The target was the phage head-tail adapter protein.

Target sequence: MNHRFNTPLSVYRVTGKKDSDDLFSDRKSTKAGDYKCFVVKTETSEKTDEKPVLYIIKKTIGLLKSADVKLSDEILLLGRRYLVIDMIPRRYWREIQAACEVKGSERS

Starting minibinder sequence: MSEVDRLIYALKRVYKKASKIDKELSDDVVLALVRIKRLLGEGRDDEALRYAKRMLRELEREYREAARRHNQ

A model of the two together, with the target as the first chain:
């Protein structure tokens, strides 16, 4: 297999609504899988019109096509949680874009 | 599909379109999506719905304006 897919990535998916009427307001996120990925790029954007200043961290991530990742899943990658916002088909792998916000006082 | 889920889906479509023509706008859509997800995770569904409605309206308007400028 291609050794570039060597970074651990965990996928979390919301499953709260079907069988949890007594806890309906609680949306539960459960682990949907563990995969190996590689980071294609990391982009950081600053939103200076917010207080405190916010940063958006967006990562483009390569995964094997067998990886079960869906839009609106969360991923845990290198100690941080990201929301999957887009999926990009490639010929030999799958790319996703995932993002999070970080407050300026929390330093990203 | 719930109403908030439909609004999220619509915002993701705006993200994909904006990302081709206006990076700042696409970043604003990403921020909206992340915030909606956080509100839902905190059980603040009514707030998430109101925020998503407002953001979709505003960001679609901004996209239409940006698309006009891009095509000139």
């Amino acid at each position: 297999m291609n050794h570039r897919f060597n970074t651990p990535l965990s996928v979390y998916r919301v499953t709260g609504k079907k069988d949890s009427d007594d806890l309906f307001s609680d949306r539960k996120s459960t682990k949907a899988g563990d995969y190996k990925c590689f980071v294609v790029k990391t982009e950081t954007s600053e939103k200076t019109d917010e207080k405190p200043v916010l940063y958006i961290i967006k990562k483009t991530i390569g995964l094997l096509k067998s990886a079960d990742v869906k839009l609106s899943d969360e991923i845990l990658l290198l100690g941080r949680r990201y929301l999957v916002i887009d999926m990009i088909p490639r010929r030999y792998w799958r790319e996703i874009q995932a993002a999070c916000e970080v407050k300026g006082s929390e330093r990203s | 599909m719930s109403e908030v889920d439909r609004l999220i889906y619509a915002l993701k479509r705006v993200y994909k379109k904006a990302s081709k023509i206006d990076k700042e706008l696409s970043d604003d859509v990403v921020l909206a999506l992340v915030r909606i997800k956080r509100l839902l995770g905190e059980g603040r569904d009514d707030e998430a719905l109101r925020y998503a409605k407002r953001m979709l309206r505003e960001l679609e308007r901004e996209y239409r304006e940006a698309a006009r400028r891009h095509n000139q």

All structures and binding effects described here were predicted by computation, and none should be taken as an experimental result.

## Mutant 1: K37Y

The K37Y mutant brought neither gain nor loss in predicted binding, and the starting design remained the running best. Lys37, on the binder's second helix, had rested against target Glu74 and Leu83, whereas the tyrosine lay against Ser72 and Ile85. The backbone of binder Leu40 gained a hydrogen bond to target Arg27, but the first helix lost contacts with target Ser72, Ile85 and Asp86. These shifts may have offset one another.

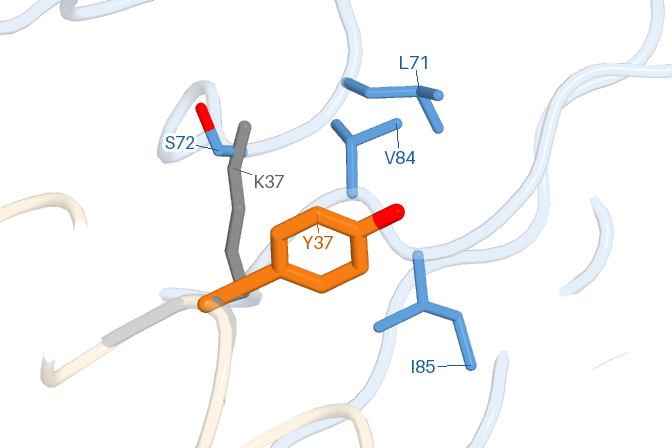
K37Y, with the old binder laid onto the new pose, showing the old side chain in gray, the new one in orange, and target Leu71, Ser72, Val84 and Ile85 in blue. Dashes in these pictures mark polar contacts in a single prediction; only those that persist from model to model count as bonds in the text.

## Mutant 2: L33I

With L33I, the binder was expected to bind less tightly, and the change was dropped. Binder Leu33 had only grazed target Leu83 and Ile85, yet the mutant could not be placed reliably. Such faint contacts do not explain the loss, although isoleucine branches close to the backbone and may have suited the second helix less well.

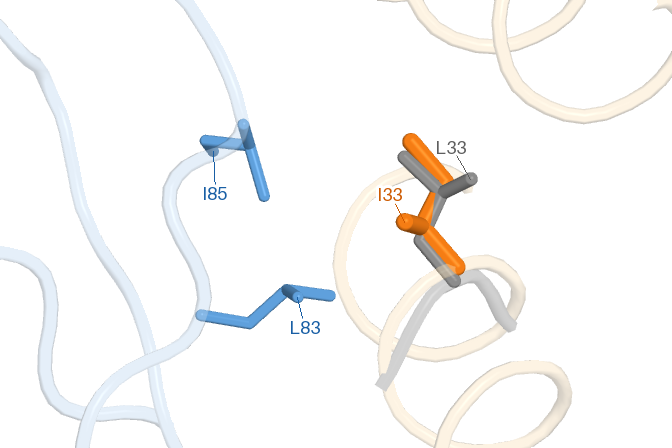
L33I beside target Leu83 and Ile85.

## Mutant 3: V34A

The modelled affinity of the V34A mutant was far lower than that of the running best, so valine stayed. Val34, on the binder's second helix, had sat against target Glu101, and with alanine no dependable binding arrangement emerged. A lone methyl group was probably too small to cover this part of the target's strand.

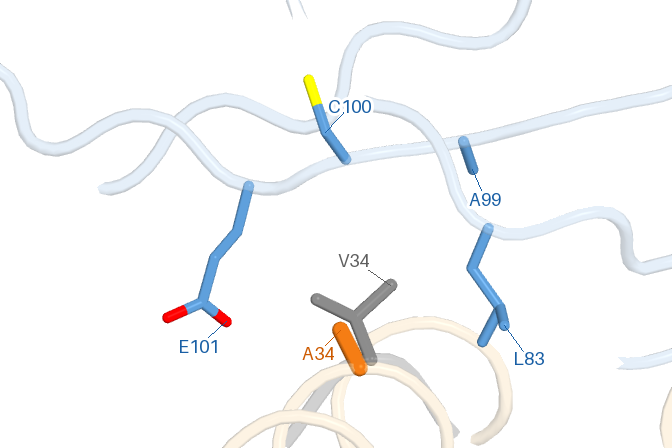
V34A with target Leu83, Ala99, Cys100 and Glu101.

## Mutant 4: R35N

When R35N was introduced, predicted binding improved greatly, and this mutant became the running best. Binder Arg35 had formed salt bridges with target Glu50 and Glu101, whereas the short, neutral asparagine scarcely reached Glu101.

The gains appeared on the first helix, where binder Tyr9 met target Leu71, and binder Lys12 exchanged its hydrogen bond to target Ser72 for bonds to the backbone of Leu71 and Val84. Binder Val30 and Leu31 drew away from target Ile85 and Glu101, respectively. Removing the long arginine may have let the binder settle differently, outweighing the lost charge pairing.

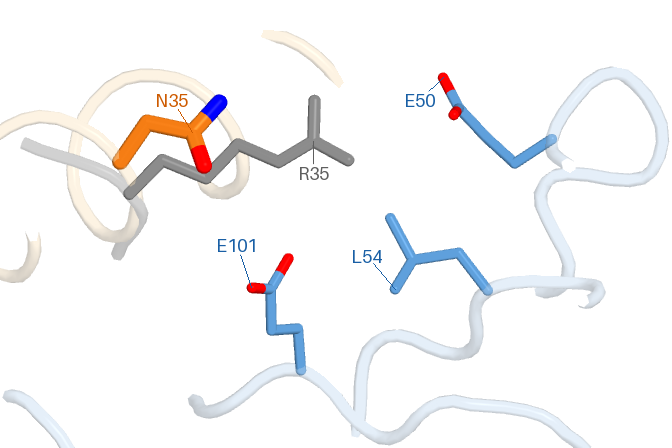
R35N near target Glu50, Leu54 and Glu101.

## Mutant 5: V30A

After V30A, the interface was predicted to be far less stable, and the change was discarded. Val30, on the binder's second helix, had made a nonpolar contact with target Ile56, but the alanine mutant had no well-defined position on the target. Trimming the side chain plausibly left a gap over this hydrophobic strand residue.

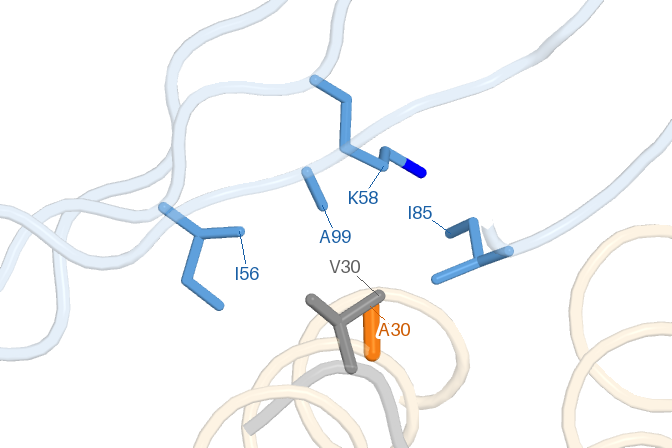
V30A among target Ile56, Lys58, Ile85 and Ala99.

## Mutant 6: Y15S

The Y15S mutant was dropped, as it was computed to bind much worse. Tyr15, on the binder's first helix, had hydrogen-bonded to target Lys58 and Gln97 while lying against Ile85 and Asp86. With serine, the placement became uncertain. Serine retains a hydroxyl, but presumably lacked both the reach to those polar partners and the broad surface of the ring.

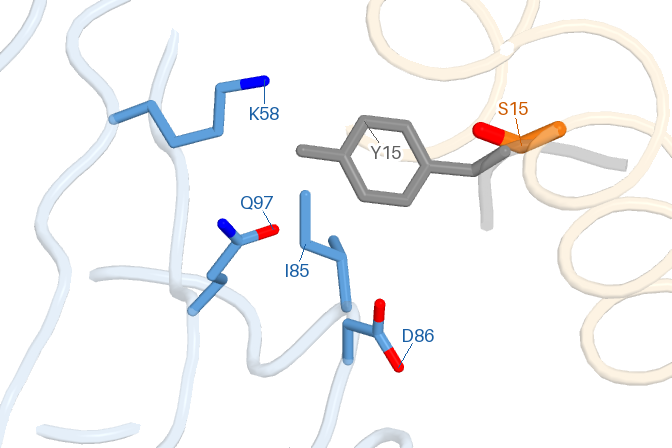
Y15S with target Lys58, Ile85, Asp86 and Gln97.

## Mutant 7: D27E

With D27E, the binder was expected to bind far less tightly, and aspartate was retained. Asp27, on the binder's second helix, had hydrogen-bonded to target Ser45, and the mutant yielded no trustworthy complex. Since the charge was unchanged, the extra methylene group may have been hard to accommodate in this particular arrangement.

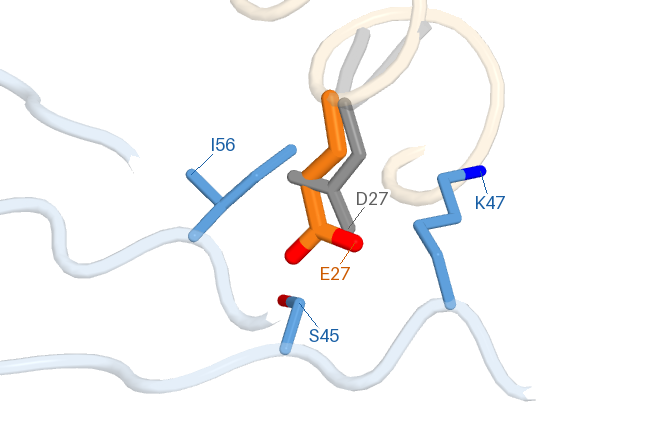
D27E, laid onto the earlier design's pose, near target Ser45, Lys47 and Ile56.

## Mutant 8: S2W, Y15M and L31Y

The mutant combining S2W, Y15M and L31Y had a much lower predicted affinity than the running best and was set aside. Binder Ser2, in a loop, had only brushed target Arg27, and binder Leu31 had lightly contacted target Leu54, Ile56 and Glu101. The new side chains could not be located with confidence. Methionine cannot reproduce the hydrogen bonds of binder Tyr15 to target Lys58 and Gln97, but either added aromatic group could also have contributed.

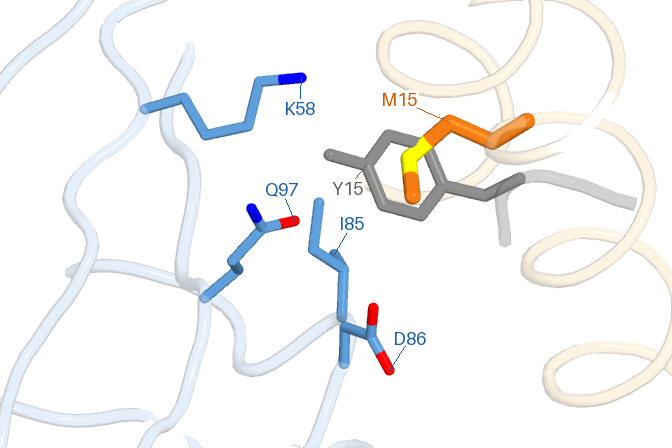
Y15M with target Lys58, Ile85, Asp86 and Gln97.

## Mutant 9: K12F, D27H and L40P

When K12F, D27H and L40P were introduced together, modelled binding declined sharply, and none was kept. Binder Phe12 lay against target Leu71, Ser72 and Ile85 but lacked the lysine's hydrogen bonds to the target backbone. Binder His27 preserved the bond to target Ser45, and binder Lys37 gained one to Ser72. Pro40 lost the leucine's marginal contact with target Arg27. Proline may have disturbed the binder's second helix, although its effect was not isolated.

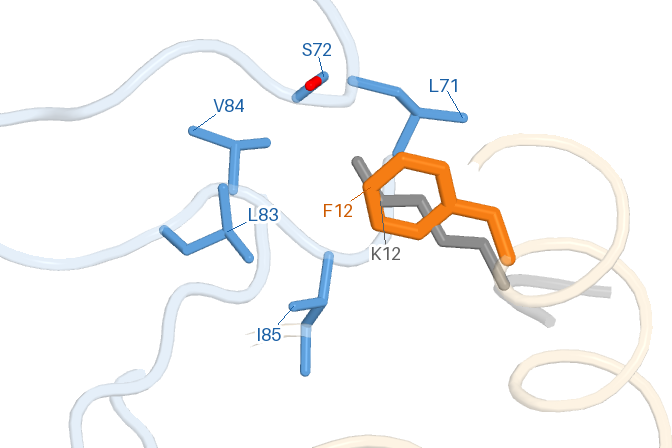
K12F beside target Leu71, Ser72, Leu83, Val84 and Ile85.

## Mutant 10: K16H, K37R and D45W

The computed interface after K16H, K37R and D45W was less stable, leaving the running best unchanged. Binder His16 made a hydrogen bond to target Asp86 where lysine had made a salt bridge. Binder Arg37 paired with target Glu74 but gave up the contact with Leu83, and Trp45, on the third helix, hardly reached target Lys18. A mostly neutral histidine facing an acid is one possible cause of the decline.

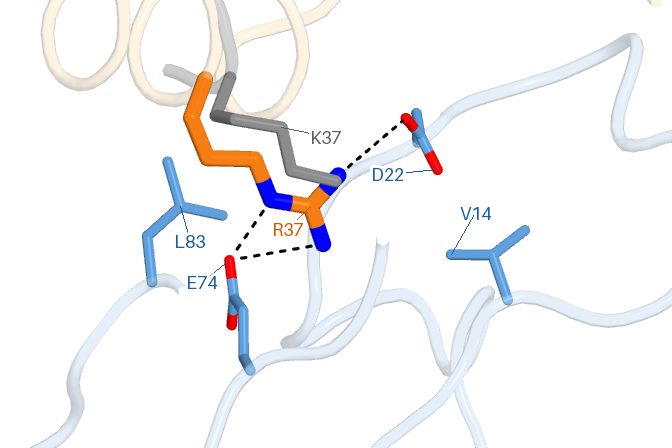
K37R with target Val14, Asp22, Glu74 and Leu83.

## Mutant 11: V34M

The V34M mutant showed no clear predicted gain or loss and was not adopted. Binder Met34 extended the valine's contact with target Glu101 to Leu83, Ala99 and Cys100. Binder Leu31 also closed on target Lys47 and Ile56, while binder Lys37 left Leu83. Taken with the alanine result, this suggested that position 34 needed a minimum of bulk but profited little from more.

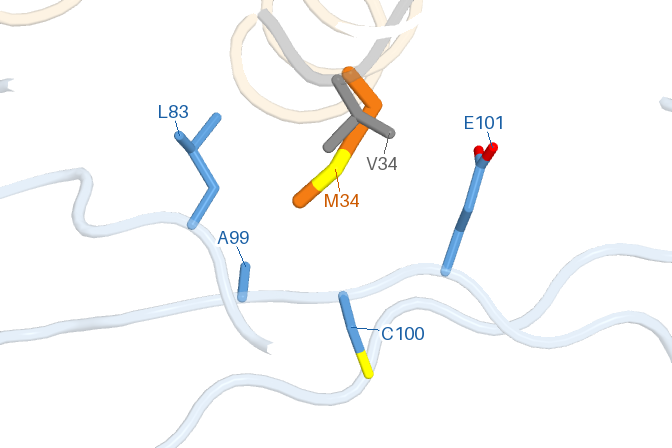
V34M against target Leu83, Ala99, Cys100 and Glu101.

## Mutant 12: L31K

With L31K, the binder was expected to bind far more tightly, and the change joined R35N in the running best. Binder Leu31 had only skimmed target Leu54, Ile56 and Glu101, whereas the lysine lay against target Lys47. As both lysines are positive, their contact presumably involved the hydrocarbon parts of the side chains.

Along the second helix, binder Leu33 gained contact with target Ile85, and binder Val34 with target Ile56 and Ala99. In exchange, binder Asp27 lost its hydrogen bond to target Ser45, Asp28 its salt bridge to target Lys47, and Val30 its close fit with target Ile56. The benefit may have come from this redistribution as much as from the lysine itself.

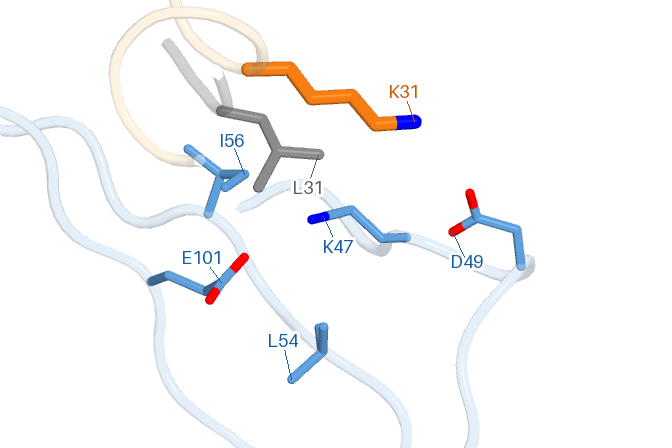
L31K among target Lys47, Asp49, Leu54, Ile56 and Glu101.

## Mutant 13: L40Y

Compared with the running best, the L40Y mutant had a far lower computed affinity and was rejected. Tyr40, on the binder's second helix, rested against target Arg27, which leucine had hardly reached, but binder Lys31 lost its contact with target Lys47. An aromatic ring beside arginine is often favorable, so the contacts do not readily explain so large a decline.

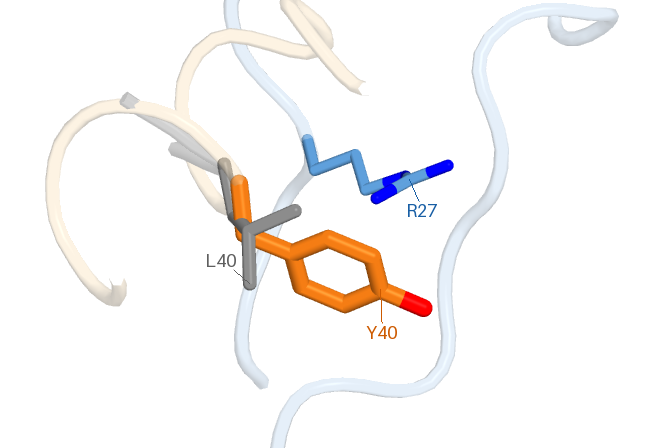
L40Y beside target Arg27, with the old binder laid onto the new pose.

## Mutant 14: K16R

When K16R was introduced into the running best, predicted binding declined, and lysine was retained. Both side chains lay against target Asp86 and formed a salt bridge with it, but only binder Lys16 also hydrogen-bonded to the backbone of target Met87. Its compact amino group may have served both partners better than arginine's flat guanidinium could.

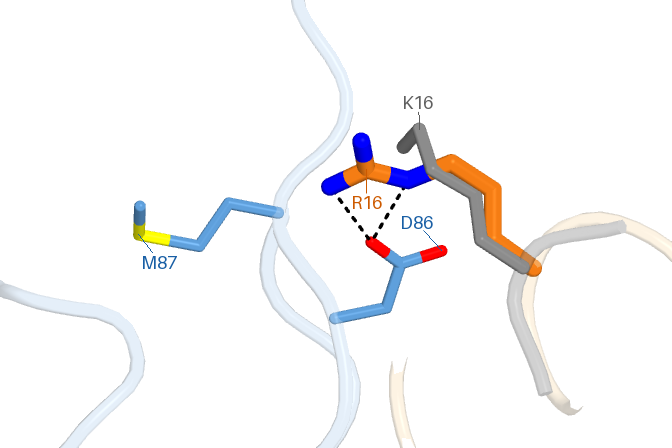
K16R with target Asp86 and Met87.

## Mutant 15: Y15H, V30M and K37M

After Y15H, V30M and K37M, the modelled interface was far less stable, and the changes were discarded. Binder Tyr15 had bonded to target Lys58 and Gln97, Val30 had sat loosely by target Ile56, Lys58, Ile85 and Ala99, and Lys37 had paired with target Glu74 while touching Leu83. No reliable arrangement was obtained for the mutant. Lost reach at position 15, added length at 30 and lost charge at 37 could each have mattered.

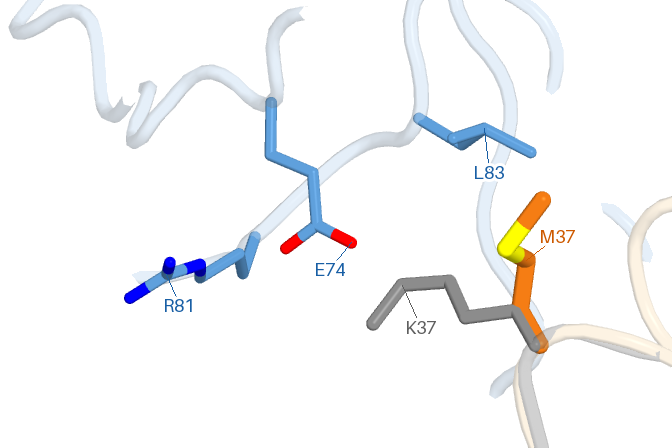
K37M, laid onto the earlier design's pose, near target Glu74, Arg81 and Leu83.

## Mutant 16: Y9F, V34F and N35G

The mutant carrying Y9F, V34F and N35G was about level in predicted binding and was not carried forward. Binder Phe9 kept the contact with target Leu71 and added Ser72. Binder Phe34 covered target Ala99, Cys100 and Glu101 but no longer Ile56, and Gly35 lost the asparagine's hydrogen bond to target Lys47. Elsewhere, binder Asp45 met target Leu23 and binder Leu33 left target Ile85. Extra bulk at position 34 again seemed tolerable, though opposing effects may have cancelled.

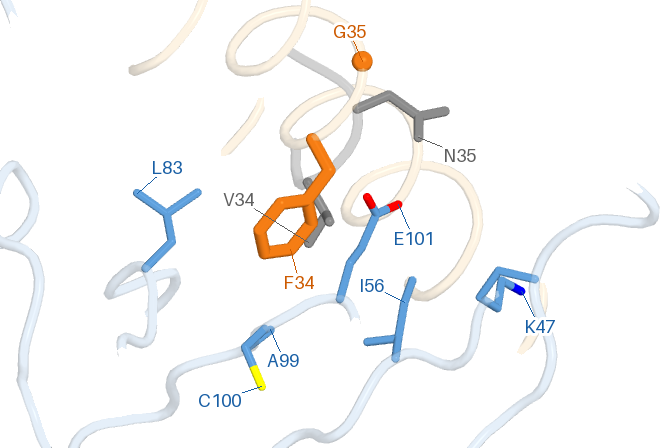
V34F and N35G with target Lys47, Ile56, Leu83, Ala99, Cys100 and Glu101.

## Mutant 17: Y15K

With Y15K, the binder was expected to bind much less tightly, so tyrosine stayed. Binder Tyr15 had engaged target Lys58, Gln97, Ile85 and Asp86, and without it the bound position was again unresolved. Repulsion from target Lys58 is possible, but loss of the phenol ring would better account for the neutral replacements faring poorly too.

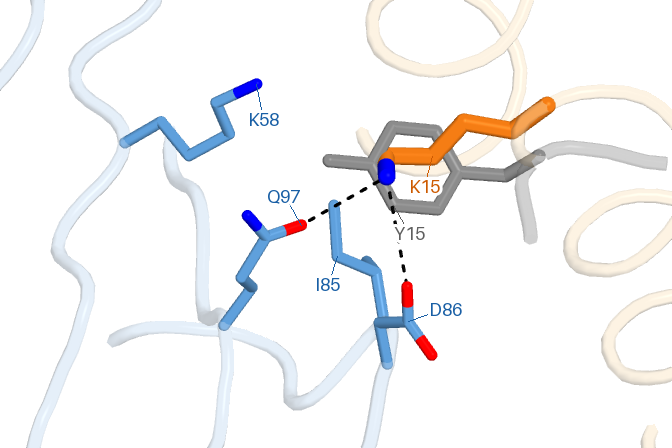
Y15K with target Lys58, Ile85, Asp86 and Gln97.

## Mutant 18: D27E

Made in the design carrying Lys31 and Asn35, D27E gave about the same modelled affinity as the running best and was not kept. Binder Asp27 now only grazed target Lys58, and glutamate found no consistent partner, while binder Lys12 gained contact with target Leu83. The same change had been very costly when Asp27 bonded to target Ser45, suggesting that its effect depended on how closely this position was engaged.

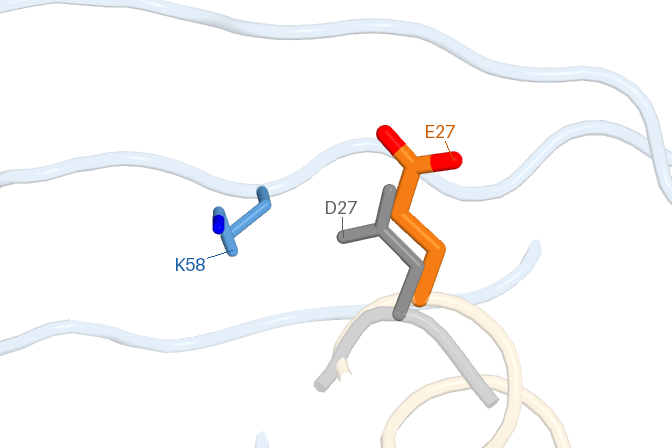
D27E near target Lys58.

## Mutant 19: K12L, K31L and N35R

When K12L, K31L and N35R were introduced, predicted binding improved, and this mutant became the running best. Binder Leu12 stayed against target Ile85, giving up the lysine's bonds to the backbone of Leu71 and Val84. The restored binder Leu31 met target Ile56 and Glu101 in place of Lys47, and Arg35 exchanged the asparagine's bond to target Lys47 for a salt bridge with Glu101.

Binder Tyr9 gained a hydrogen bond to the backbone of target Leu71, and binder Lys23 and Asp27 bonded to target Ser45. Binder Tyr15, Lys23 and Leu33 lost contacts with target Asp86, Glu43 and Ile85, respectively.

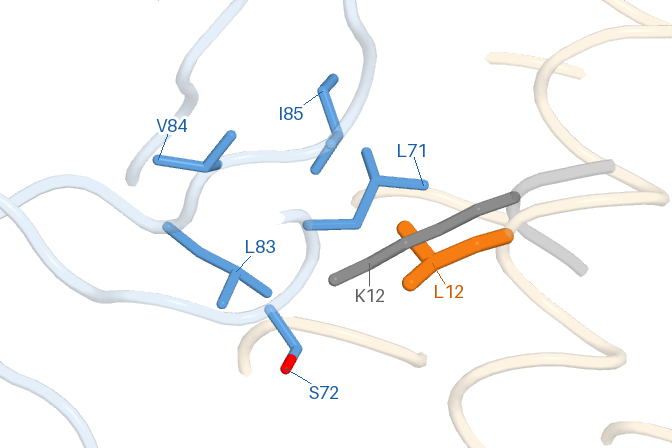
K12L beside target Leu71, Ser72, Leu83, Val84 and Ile85.

## What the predictions favored

Mutant 19 ranked best overall, with the sequence: MSEVDRLIYALLRVYKKASKIDKELSDDVVLALVRIKRLLGEGRDDEALRYAKRMLRELEREYREAARRHNQ

Because positions 31 and 35 had reverted, it differed from the start only by K12L, yet its predicted binding was far better and its interface was modelled with confidence. That comparison isolated the leucine, whose nonpolar side chain plausibly suited target Ile85 without the cost of partly burying a charge.

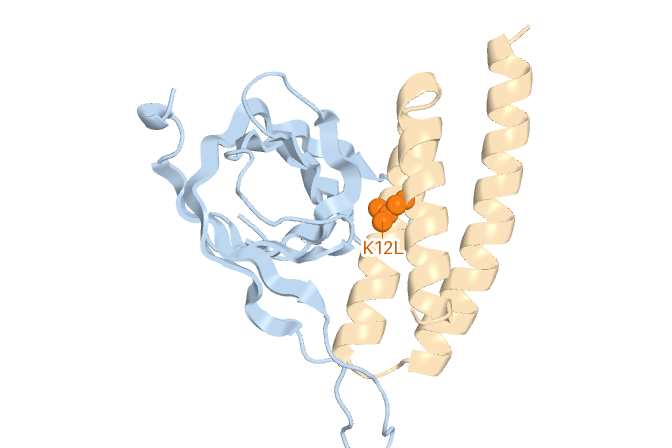
The whole final complex, with the target in pale blue, the binder in pale orange and the side chain that differs from the start, Leu12, as orange spheres.

On the binder's first helix, the predictions favored leucine at 12 against target Ile85, tyrosine at 15 reaching target Lys58 and Gln97, and lysine at 16 paired with target Asp86. On the second, they favored valine at 30 over target Ile56, leucine at 33, and a nonpolar residue at least as large as valine at 34. Positions 31 and 35 admitted alternatives: lysine and asparagine each helped while Lys12 was present, but neither was examined with Leu12.

In the best design, polar contacts surrounded this nonpolar center. Binder Lys23 and Asp27 bonded to target Ser45, binder Lys37 to the backbone of target Ser72, and binder Arg35 and Arg38 paired with target Glu101. Binder Asp5, Asp28 and Asp45 met target Arg27, Lys47 and Lys18, respectively.

The predictions disfavored replacing binder Tyr15, shrinking Val30 or Val34 to alanine, placing tyrosine at 40, and lengthening Asp27 while it engaged target Ser45. Even the conservative changes L33I and K16R lowered modelled binding, suggesting that this target was sensitive to side-chain shape as well as to charge and polarity.